Substitutions in a minibinder against a Streptomyces peptidase

The target is a peptidase from Streptomyces.

Target sequence: MSVENESSQVQSLSGDAGPTFPTAPGYRVNVRSGPGTNYPIIDSIPAGGYVTIRCQCSGTTVSGPYGTTDLWDCVGNGRFVSDAYVHTGSDGYVAPHCG

Starting minibinder: GSKKKLERRRKRRLKRYVRRIMRRFRRRVRRLRRLMKLSKKELNDLEVFYKQFEDIIKQASGPNKAEYYEQDFENRAKASEELFKRLEKRAKSQ

Backbone model:
């Protein structure tokens, strides 16, 4: 639970976590070991989930509910999801480039 | 063991089903192209979905559990069906 800070509710850049976004409603989103569908699936995020995007990079192209993109989101150590399944509100980068 | 044999059988069934869906997918695209003008973006989106189905067939020969490939297929089939619904609705209104 974060500490309450009533006097400075400015949207700050969090040093502890990247920005957090919901995954596409109604989809179980595959988590892969690298930025591509050519990497093994290592886990999944249940429908109604959220991801914290640590960094983003290009990988294989995916069509999904939010369109077609080659952008992949790093959501943990060796954990990647296609941005086509993440509601960032942007077609571009919302986090630093990986690497 | 018998668990490995069951996993291989499950993967073969998945690949057979995905191939059937890919044939249906191509027929639906051809039908839409006759009924309406599809944008370059719409054609590309459909082509990428088709490629994704091809990739599932290739990857299903790999080491992951059949469940993961089935889940991958389910997601892509759902997303592609939503796109087809939007396009087919537009074709009816023309």
């Amino acid at each position: 639970m974060s500490v309450e800070n009533e006097s400075s509710q400015v949207q700050s850049l969090s040093g502890d976590a990247g920005p957090t976004f919901p995954t596409a409603p109604g989809y179980r989103v595959n988590v892969r070991s690298g930025p591509g569908t050519n990497y093994p699936i290592i886990d999944s995020i249940p429908a109604g989930g959220y991801v914290t995007i640590r960094c983003q990079c290009s990988g294989t192209t995916v069509s999904g509910p939010y369109g077609t993109t080659d952008l992949w989101d790093c959501v943990g150590n060796g954990r990647f999801v296609s941005d086509a399944y993440v509601h960032t509100g942007s077609d571009g980068y919302v986090a630093p480039h990986c690497g | 063991g018998s668990k490995k044999k069951l996993e291989r059988r499950r993967k073969r069934r998945l690949k057979r089903y995905v191939r059937r869906i890919m044939r249906r997918f191509r027929r639906r695209v051809r039908r839409l192209r006759r009924l309406m003008k599809l944008s370059k973006k719409e054609l590309n989106d459909l082509e990428v979905f088709y490629k994704q189905f091809e990739d599932i067939i290739k990857q299903a020969s790999g080491p992951n559990k059949a469940e993961y490939y089935e889940q991958d297929f389910e997601n892509r089939a759902k997303a592609s069906e939503e796109l087809f619904k939007r396009l087919e609705k537009r074709a009816k209104s023309q």

All structures here are predictions, and every effect on binding is judged from those modelled complexes rather than measured.

1. Tyr68His + Gln71Glu + Asn75Trp ranks far worse than the starting design, which remains the incumbent. In the starting binder's third helix, Tyr68 rests against target Ile41, Gln71 hydrogen-bonds to target Arg28 and Asn30, and Asn75 fits against target Tyr27 and Tyr85 while bonding to the Arg28 backbone. The mutant cannot be placed reliably on the target. Tryptophan may be too bulky for the asparagine's niche, but any of the three substitutions could be responsible.

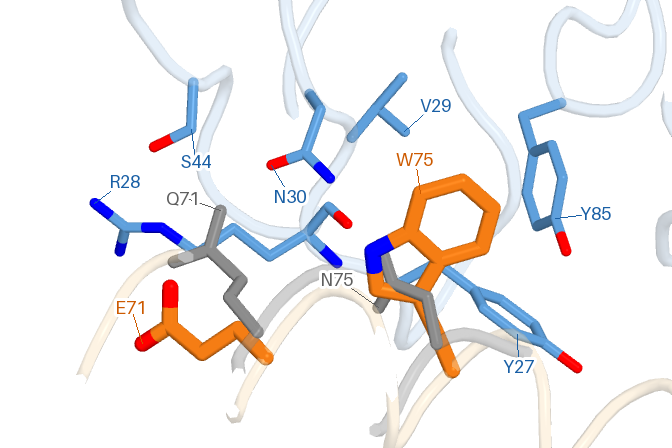
Asn75Trp and Gln71Glu near target Tyr27, Arg28, Asn30 and Tyr85, with old side chains in gray, new ones in orange and target residues in blue. Each close-up shows one of several predicted models, with close polar atoms joined by dashes; the discussion ignores those that don't recur across predictions.

2. Tyr17Met + Val48Thr + Gln71Ser is a poorer predicted binder, and its binding mode is uncertain. Binder Tyr17, in the first helix, has no lasting contact with the target, whereas Val48, in the second, nestles against target Thr61, Val62, Ser63 and Thr68. Threonine keeps valine's shape but trades a methyl for a hydroxyl, which may be costly to bury. That effect cannot be separated from the other two substitutions.

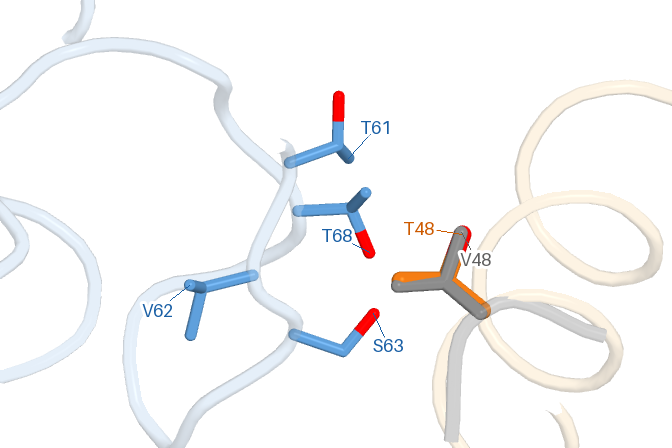
Val48Thr beside target Thr61, Val62, Ser63 and Thr68.

3. Gln59Glu leaves computed binding about level and is not kept. The binder's glutamine, in the second helix, hydrogen-bonds to the backbone of target Thr37, while glutamate only grazes target Arg32, Thr37 and Asn38. Either the bond is worth little, or a negative charge near the arginine makes up for it.

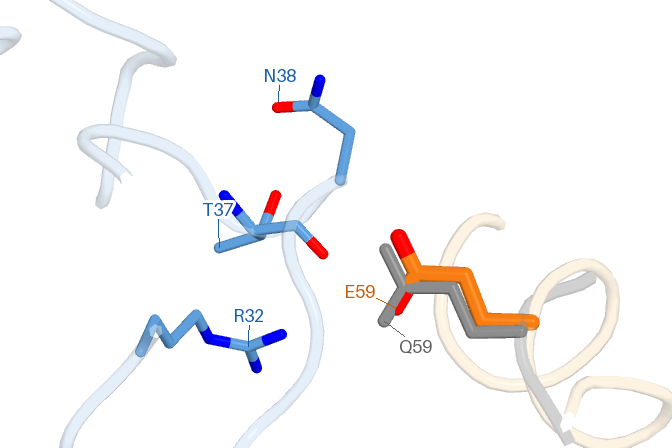
Gln59Glu with target Arg32, Thr37 and Asn38.

4. With Phe49Val + Tyr68Phe + Lys78Val, predicted affinity is much lower. In the incumbent, Phe49 lies against target Ser63, Tyr68 against target Ile41, and Lys78 along target Tyr27 with a hydrogen bond to the Gly26 backbone. No dependable complex emerges for the mutant. The valines have less reach and suit a helix less well than the residues they replace, although the missing tyrosine hydroxyl could also matter.

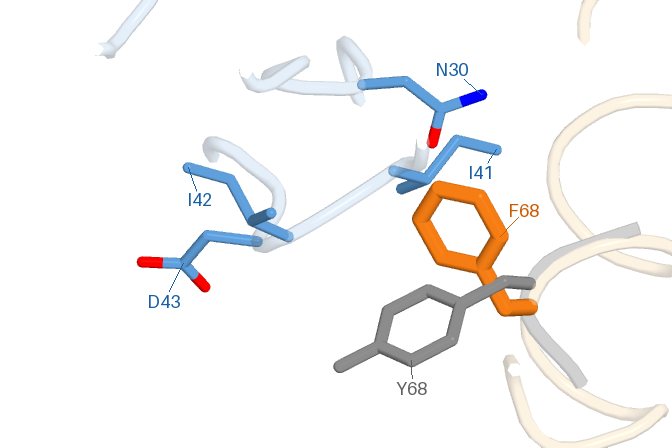
Tyr68Phe, overlaid on the incumbent's pose, with target Asn30, Ile41, Ile42 and Asp43.

5. Arg9Glu + Asp45Glu + Asn75Gln underperforms heavily in silico, with no well-defined docking. Binder Arg9 makes no consistent target contact, but Asp45 hydrogen-bonds to target Thr68 and, through its own backbone, to target Ser63. The substitutions at 45 and 75 each keep the functional group and add a methylene. That could be enough to misalign close polar contacts, such as the one from binder Asn75 to the target's Arg28 backbone.

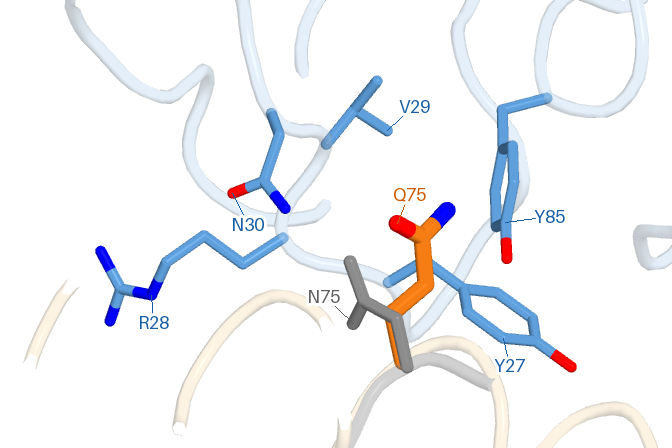
Asn75Gln, overlaid on the incumbent's pose, among target Tyr27, Arg28, Asn30 and Tyr85.

6. Gln52Ser ranks worse. From the binder's second helix, Gln52 lies across target Val62 and Ser63 and hydrogen-bonds to the Ser63 backbone. Serine is probably too short to do either job, though the mutant's placement is too uncertain to show this directly.

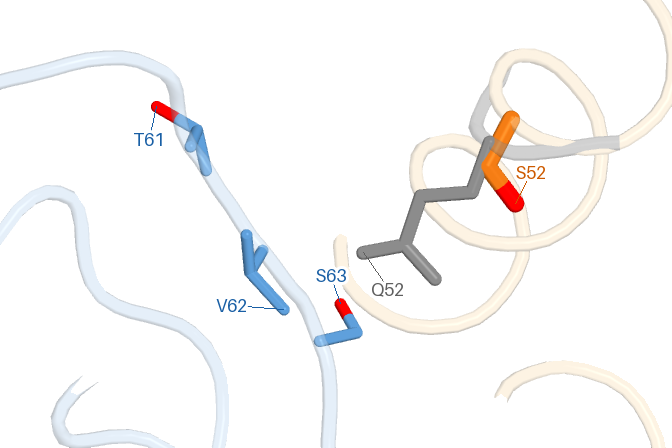
Gln52Ser next to target Thr61, Val62 and Ser63.

7. Asn64Ser is a better predicted binder and becomes the incumbent. In the loop between the binder's second and third helices, asparagine only brushes target Pro40 and Ile41. Serine makes a hydrogen bond to the target's Ile41 backbone, and binder Tyr68 extends its packing to target Ile42 and Asp43. The smaller polar side chain seems to let this part of the binder settle more closely against the target strand.

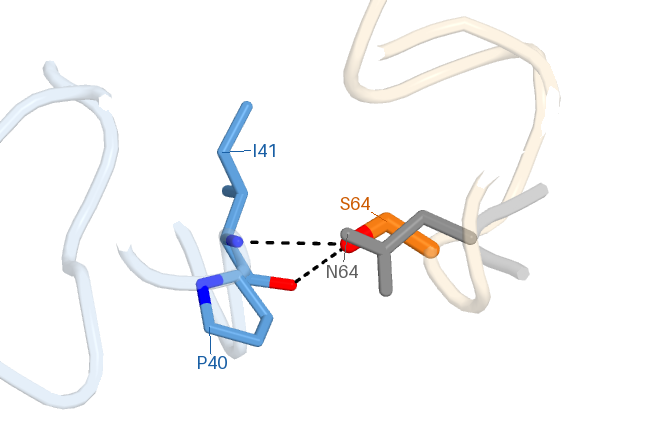
Asn64Ser beside target Pro40 and Ile41.

8. Asp55Thr sends computed binding sharply down. The incumbent's Asp55, in the second helix, hydrogen-bonds to target Thr37, and the mutant finds no convincing position on the target. Threonine can also form hydrogen bonds, so the site presumably depends on the carboxylate's reach or charge, or tolerates a branched side chain poorly.

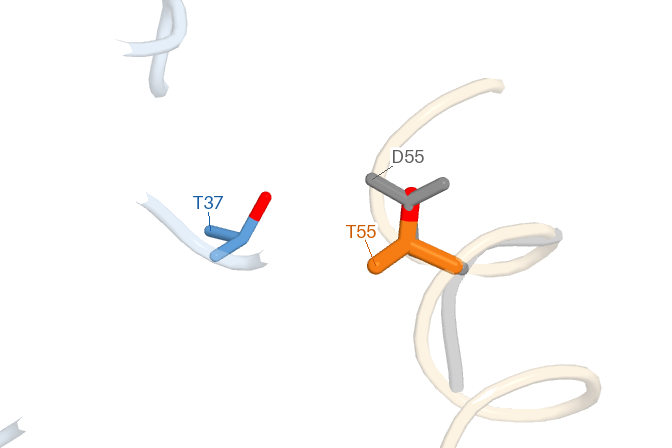
Asp55Thr, superimposed on the incumbent's pose, with target Thr37.

9. Asp55Trp + Gln71Ala ranks far worse, and its interface cannot be modelled with confidence. Tryptophan puts a large ring where the binder's aspartate bonds to target Thr37, and alanine removes most of the side chain that leans on target Arg28. Given mutant 8, losing Asp55 could be explanation enough, but the alanine is not tested alone.

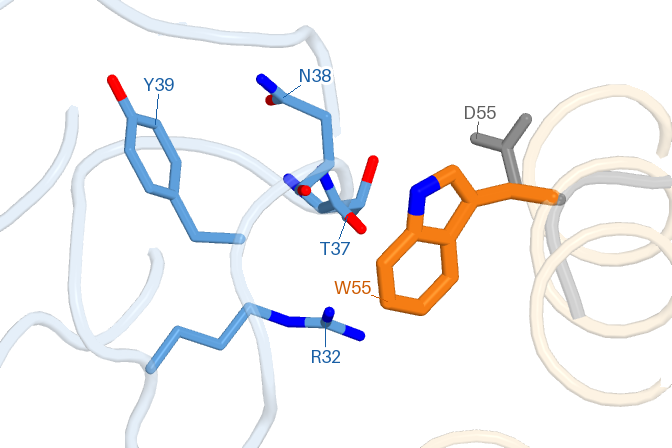
Asp55Trp, superimposed on the incumbent's pose, near target Arg32, Thr37, Asn38 and Tyr39.

10. For Lys5Arg + Gln59Glu + Arg76Thr, predicted affinity is much higher, and all three substitutions are carried forward. Binder Arg76 holds a positive charge close to target Arg32, whereas the neutral threonine just skims target Tyr85. Binder position 5 has no stable contact either way, and Glu59 again gives up the bond to the target's Thr37 backbone. Elsewhere, binder Phe49 gains packing against target Gly64 and Gln52 against target Ser63, while the backbone of binder Tyr68 bonds to target Asn30. Since Gln59Glu alone makes little difference in mutant 3, relief of charge repulsion is the likeliest explanation, although Arg76Thr is never isolated.

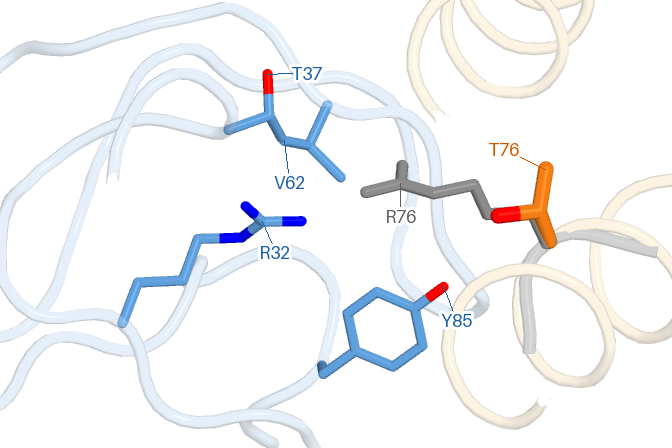
Arg76Thr with target Arg32, Thr37, Val62 and Tyr85.

11. Tyr68Asp + Gln71Ser ranks about the same, so the incumbent stays. Binder Asp68 still touches target Ile41 but lacks the tyrosine's contacts with target Asn30, Ile42 and Asp43, and binder Ser64 loses its bond to the Ile41 backbone. Position 71 exchanges packing against target Arg28 for a hydrogen bond to target Asn30, which binder Asp72 now also engages. Gains and losses appear to cancel, suggesting that neither original side chain is essential in this background.

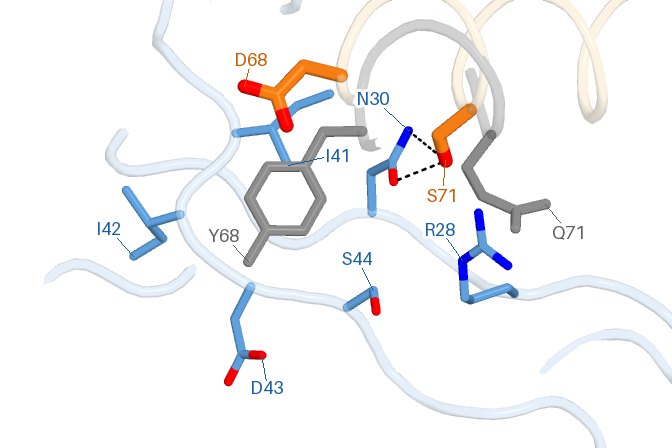
Tyr68Asp and Gln71Ser facing target Arg28, Asn30 and Ile41 through Ser44.

12. Asp45Ala + Phe73Tyr outperforms the incumbent in silico and replaces it. Binder Ala45 loses the hydrogen bond to target Thr68 but keeps its backbone bond to target Ser63. Neither ring at binder position 73 makes a persistent target contact. Binder Asp72 gains a bond to target Asn30, while Phe49 loses touch with target Gly64. Alanine may stabilize the helix or spare the cost of desolvating a charge, or the tyrosine may act within the binder; the contacts do not settle which.

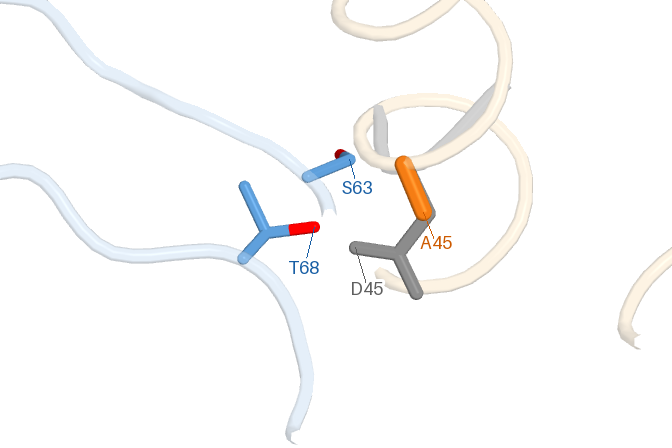
Asp45Ala beside target Ser63 and Thr68.

13. Asp72Pro is a far poorer predicted binder, with no trustworthy bound arrangement. Binder Asp72 forms a salt bridge with target Arg32 and a hydrogen bond with target Asn30, both on a strand. Proline's side chain can supply neither, and its lack of a backbone amide hydrogen probably disturbs the third helix too.

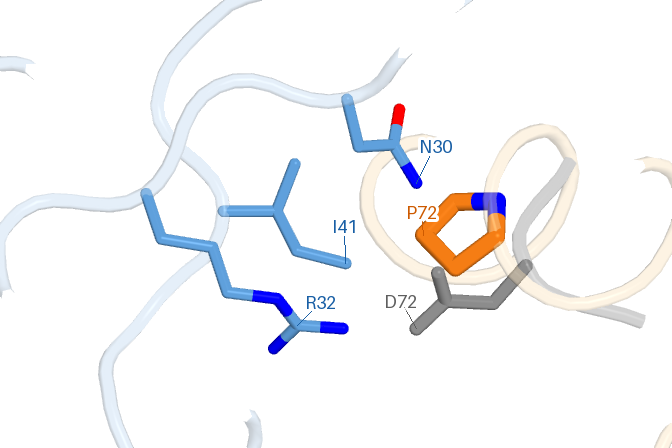
Asp72Pro, placed on the incumbent's pose, with target Asn30, Arg32 and Ile41.

14. Pro63Leu + Ala79Ser leaves predicted affinity essentially unchanged and is not adopted. The binder's loop Pro63 rests on target Pro40, a contact that leucine does not maintain. At binder position 79, serine reproduces alanine's backbone bond to target Tyr27 and its packing against target Tyr27 and Gly64. Binder Gln52 also stops packing against target Ser63. The proline contact looks dispensable, and serine seems small enough to stand in for alanine.

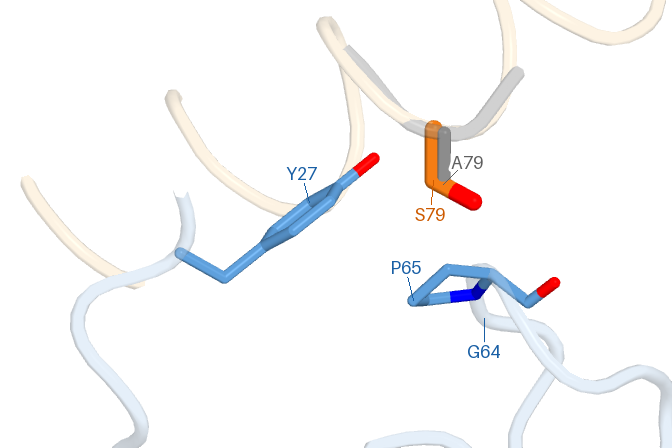
Ala79Ser among target Tyr27, Gly64 and Pro65.

15. With Phe49Leu + Lys78Leu, computed binding goes down. The leucines still meet target Ser63 and Tyr27, respectively, but Leu78 cannot make lysine's hydrogen bond to the target's Gly26 backbone. Along the binder's second helix, Ala45 and Gln52 lose contacts with target Ser63, and Asp55 loses its bond to target Thr37. A new salt bridge from binder Glu74 to target Arg28 apparently does not compensate.

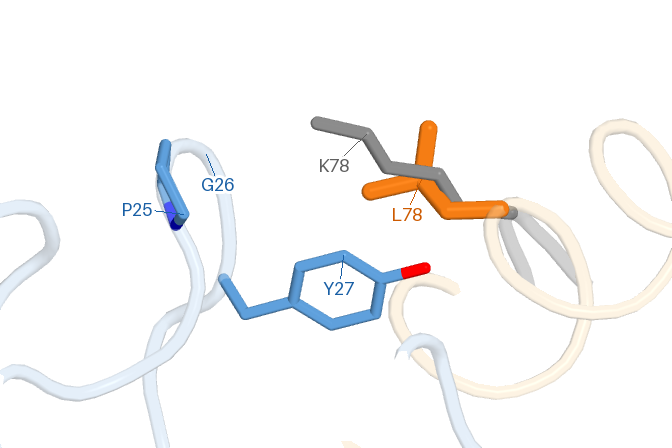
Lys78Leu alongside target Pro25, Gly26 and Tyr27.

16. Phe49Met ranks far worse. Methionine still lies against target Ser63, yet binder Gln52 again loses its packing there, and binder Asp55 its bond to target Thr37. Binder Lys78 now touches target Gly26 without a hydrogen bond. The losses shared with mutant 15 suggest that the rigid aromatic ring helps seat the whole second helix in a way these aliphatic side chains do not.

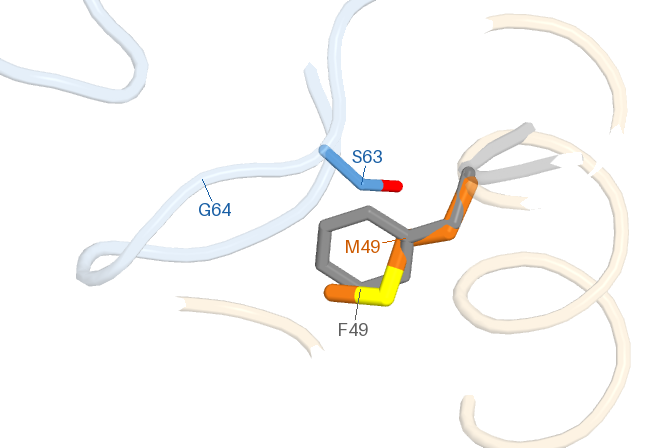
Phe49Met next to target Ser63 and Gly64.

17. Phe49Asn + Ser64Ile + Tyr68Phe underperforms by a wide margin in silico and yields no reliable complex. The binder loses the ring that rests on target Ser63, the serine that bonds to the target's Ile41 backbone, and the hydroxyl of the tyrosine lying along target Ile41 to Asp43. Mutants 7 and 16 make the first two losses plausible causes, though their shares are unknown.

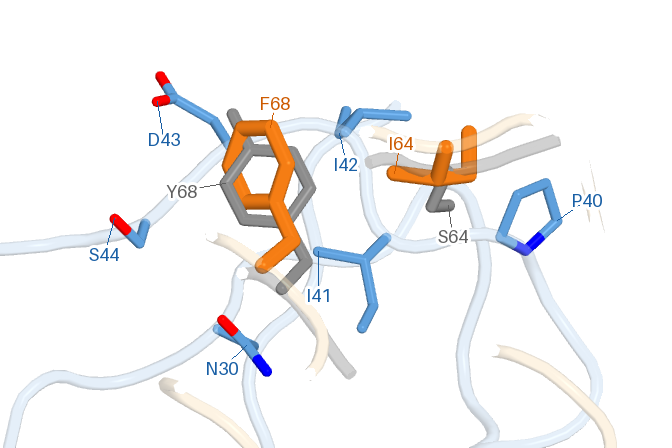
Tyr68Phe and Ser64Ile with target Asn30 and Pro40 through Ser44.

18. Asp72Met has much lower predicted affinity, and its position on the target is unresolved. Methionine is comfortable in a helix but cannot replace aspartate's bonds to target Arg32 and Asn30. This points to the lost carboxylate as a problem common to this mutant and mutant 13, beyond any distortion from proline.

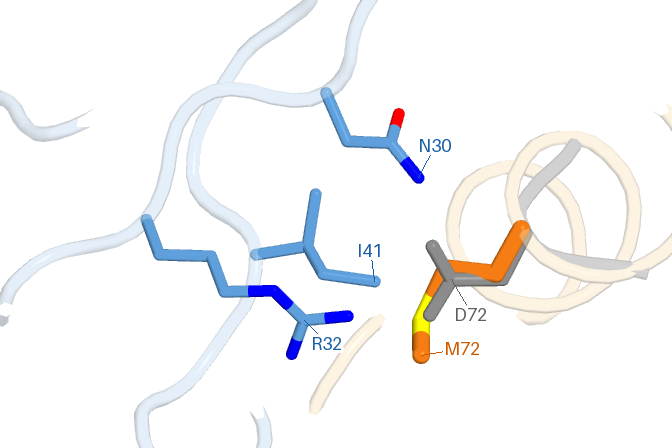
Asp72Met, placed on the incumbent's pose, near target Asn30, Arg32 and Ile41.

19. Asp72Ser + Asn75Gln is a much poorer predicted binder, and it docks differently. Binder Ser72 only grazes target Gly48, and Gln75 lies against target Tyr50, replacing the incumbent's contacts around target Arg32 and Tyr27. The backbone bond from binder Tyr68 to target Asn30 also disappears. Polarity alone seems insufficient at this pair of positions, where charge and length probably help hold the third helix in place.

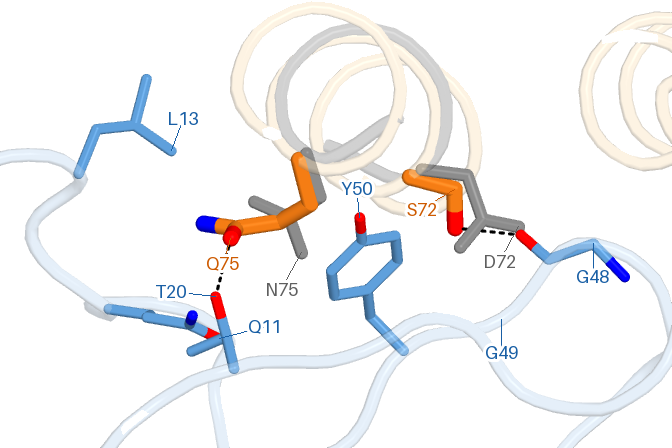
Asn75Gln and Asp72Ser near target Gly48, Gly49 and Tyr50, with the incumbent overlaid on the mutant's pose.

The best design overall is mutant 12, which carries Lys5Arg + Asp45Ala + Gln59Glu + Asn64Ser + Phe73Tyr + Arg76Thr. It ranks far better than the starting design, and its interface is predicted with confidence.

Final minibinder: GSKKRLERRRKRRLKRYVRRIMRRFRRRVRRLRRLMKLSKKELNALEVFYKQFEDIIKEASGPSKAEYYEQDYENTAKASEELFKRLEKRAKSQ

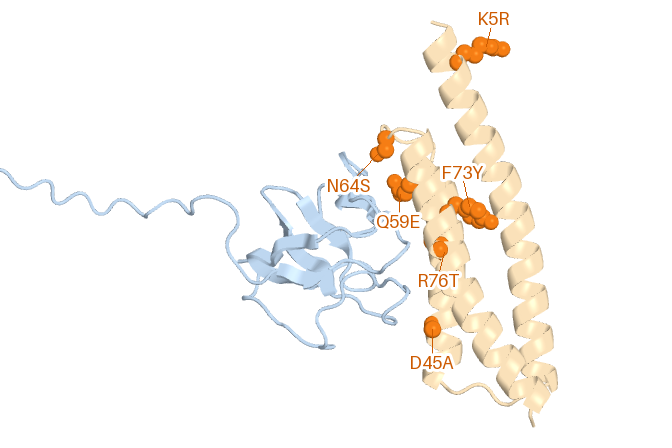
The final complex, with the target in pale blue, the binder in pale orange and the side chains that differ from the start as orange spheres.

The predictions favor a binder that lays two helices and their connecting loop across the target, with several hydrogen bonds to its backbone. On the third helix, they favor aspartate at 72 to pair with target Arg32 and Asn30, and probably a small neutral residue at 76. Binder Asn75, Lys78 and a small side chain at 79 gather around target Tyr27. The asparagine and lysine look worth keeping, although they are only replaced in combination with other substitutions.

On the second helix, the models prefer phenylalanine at 49 and glutamine at 52 against the target's Ser63 loop, aspartate at 55 for target Thr37 and, less certainly, valine at 48. In the binder's loop, they prefer serine at 64, bonded to the target's Ile41 backbone. Binder positions 45, 59, 63, 68 and 71 each accept at least one quite different side chain.

The computed results argue against aliphatic replacements for binder Phe49, shortening Gln52, removing the carboxylate at 55 or 72, and probably enlarging Asn75. They also suggest keeping positive charge away from target Arg32.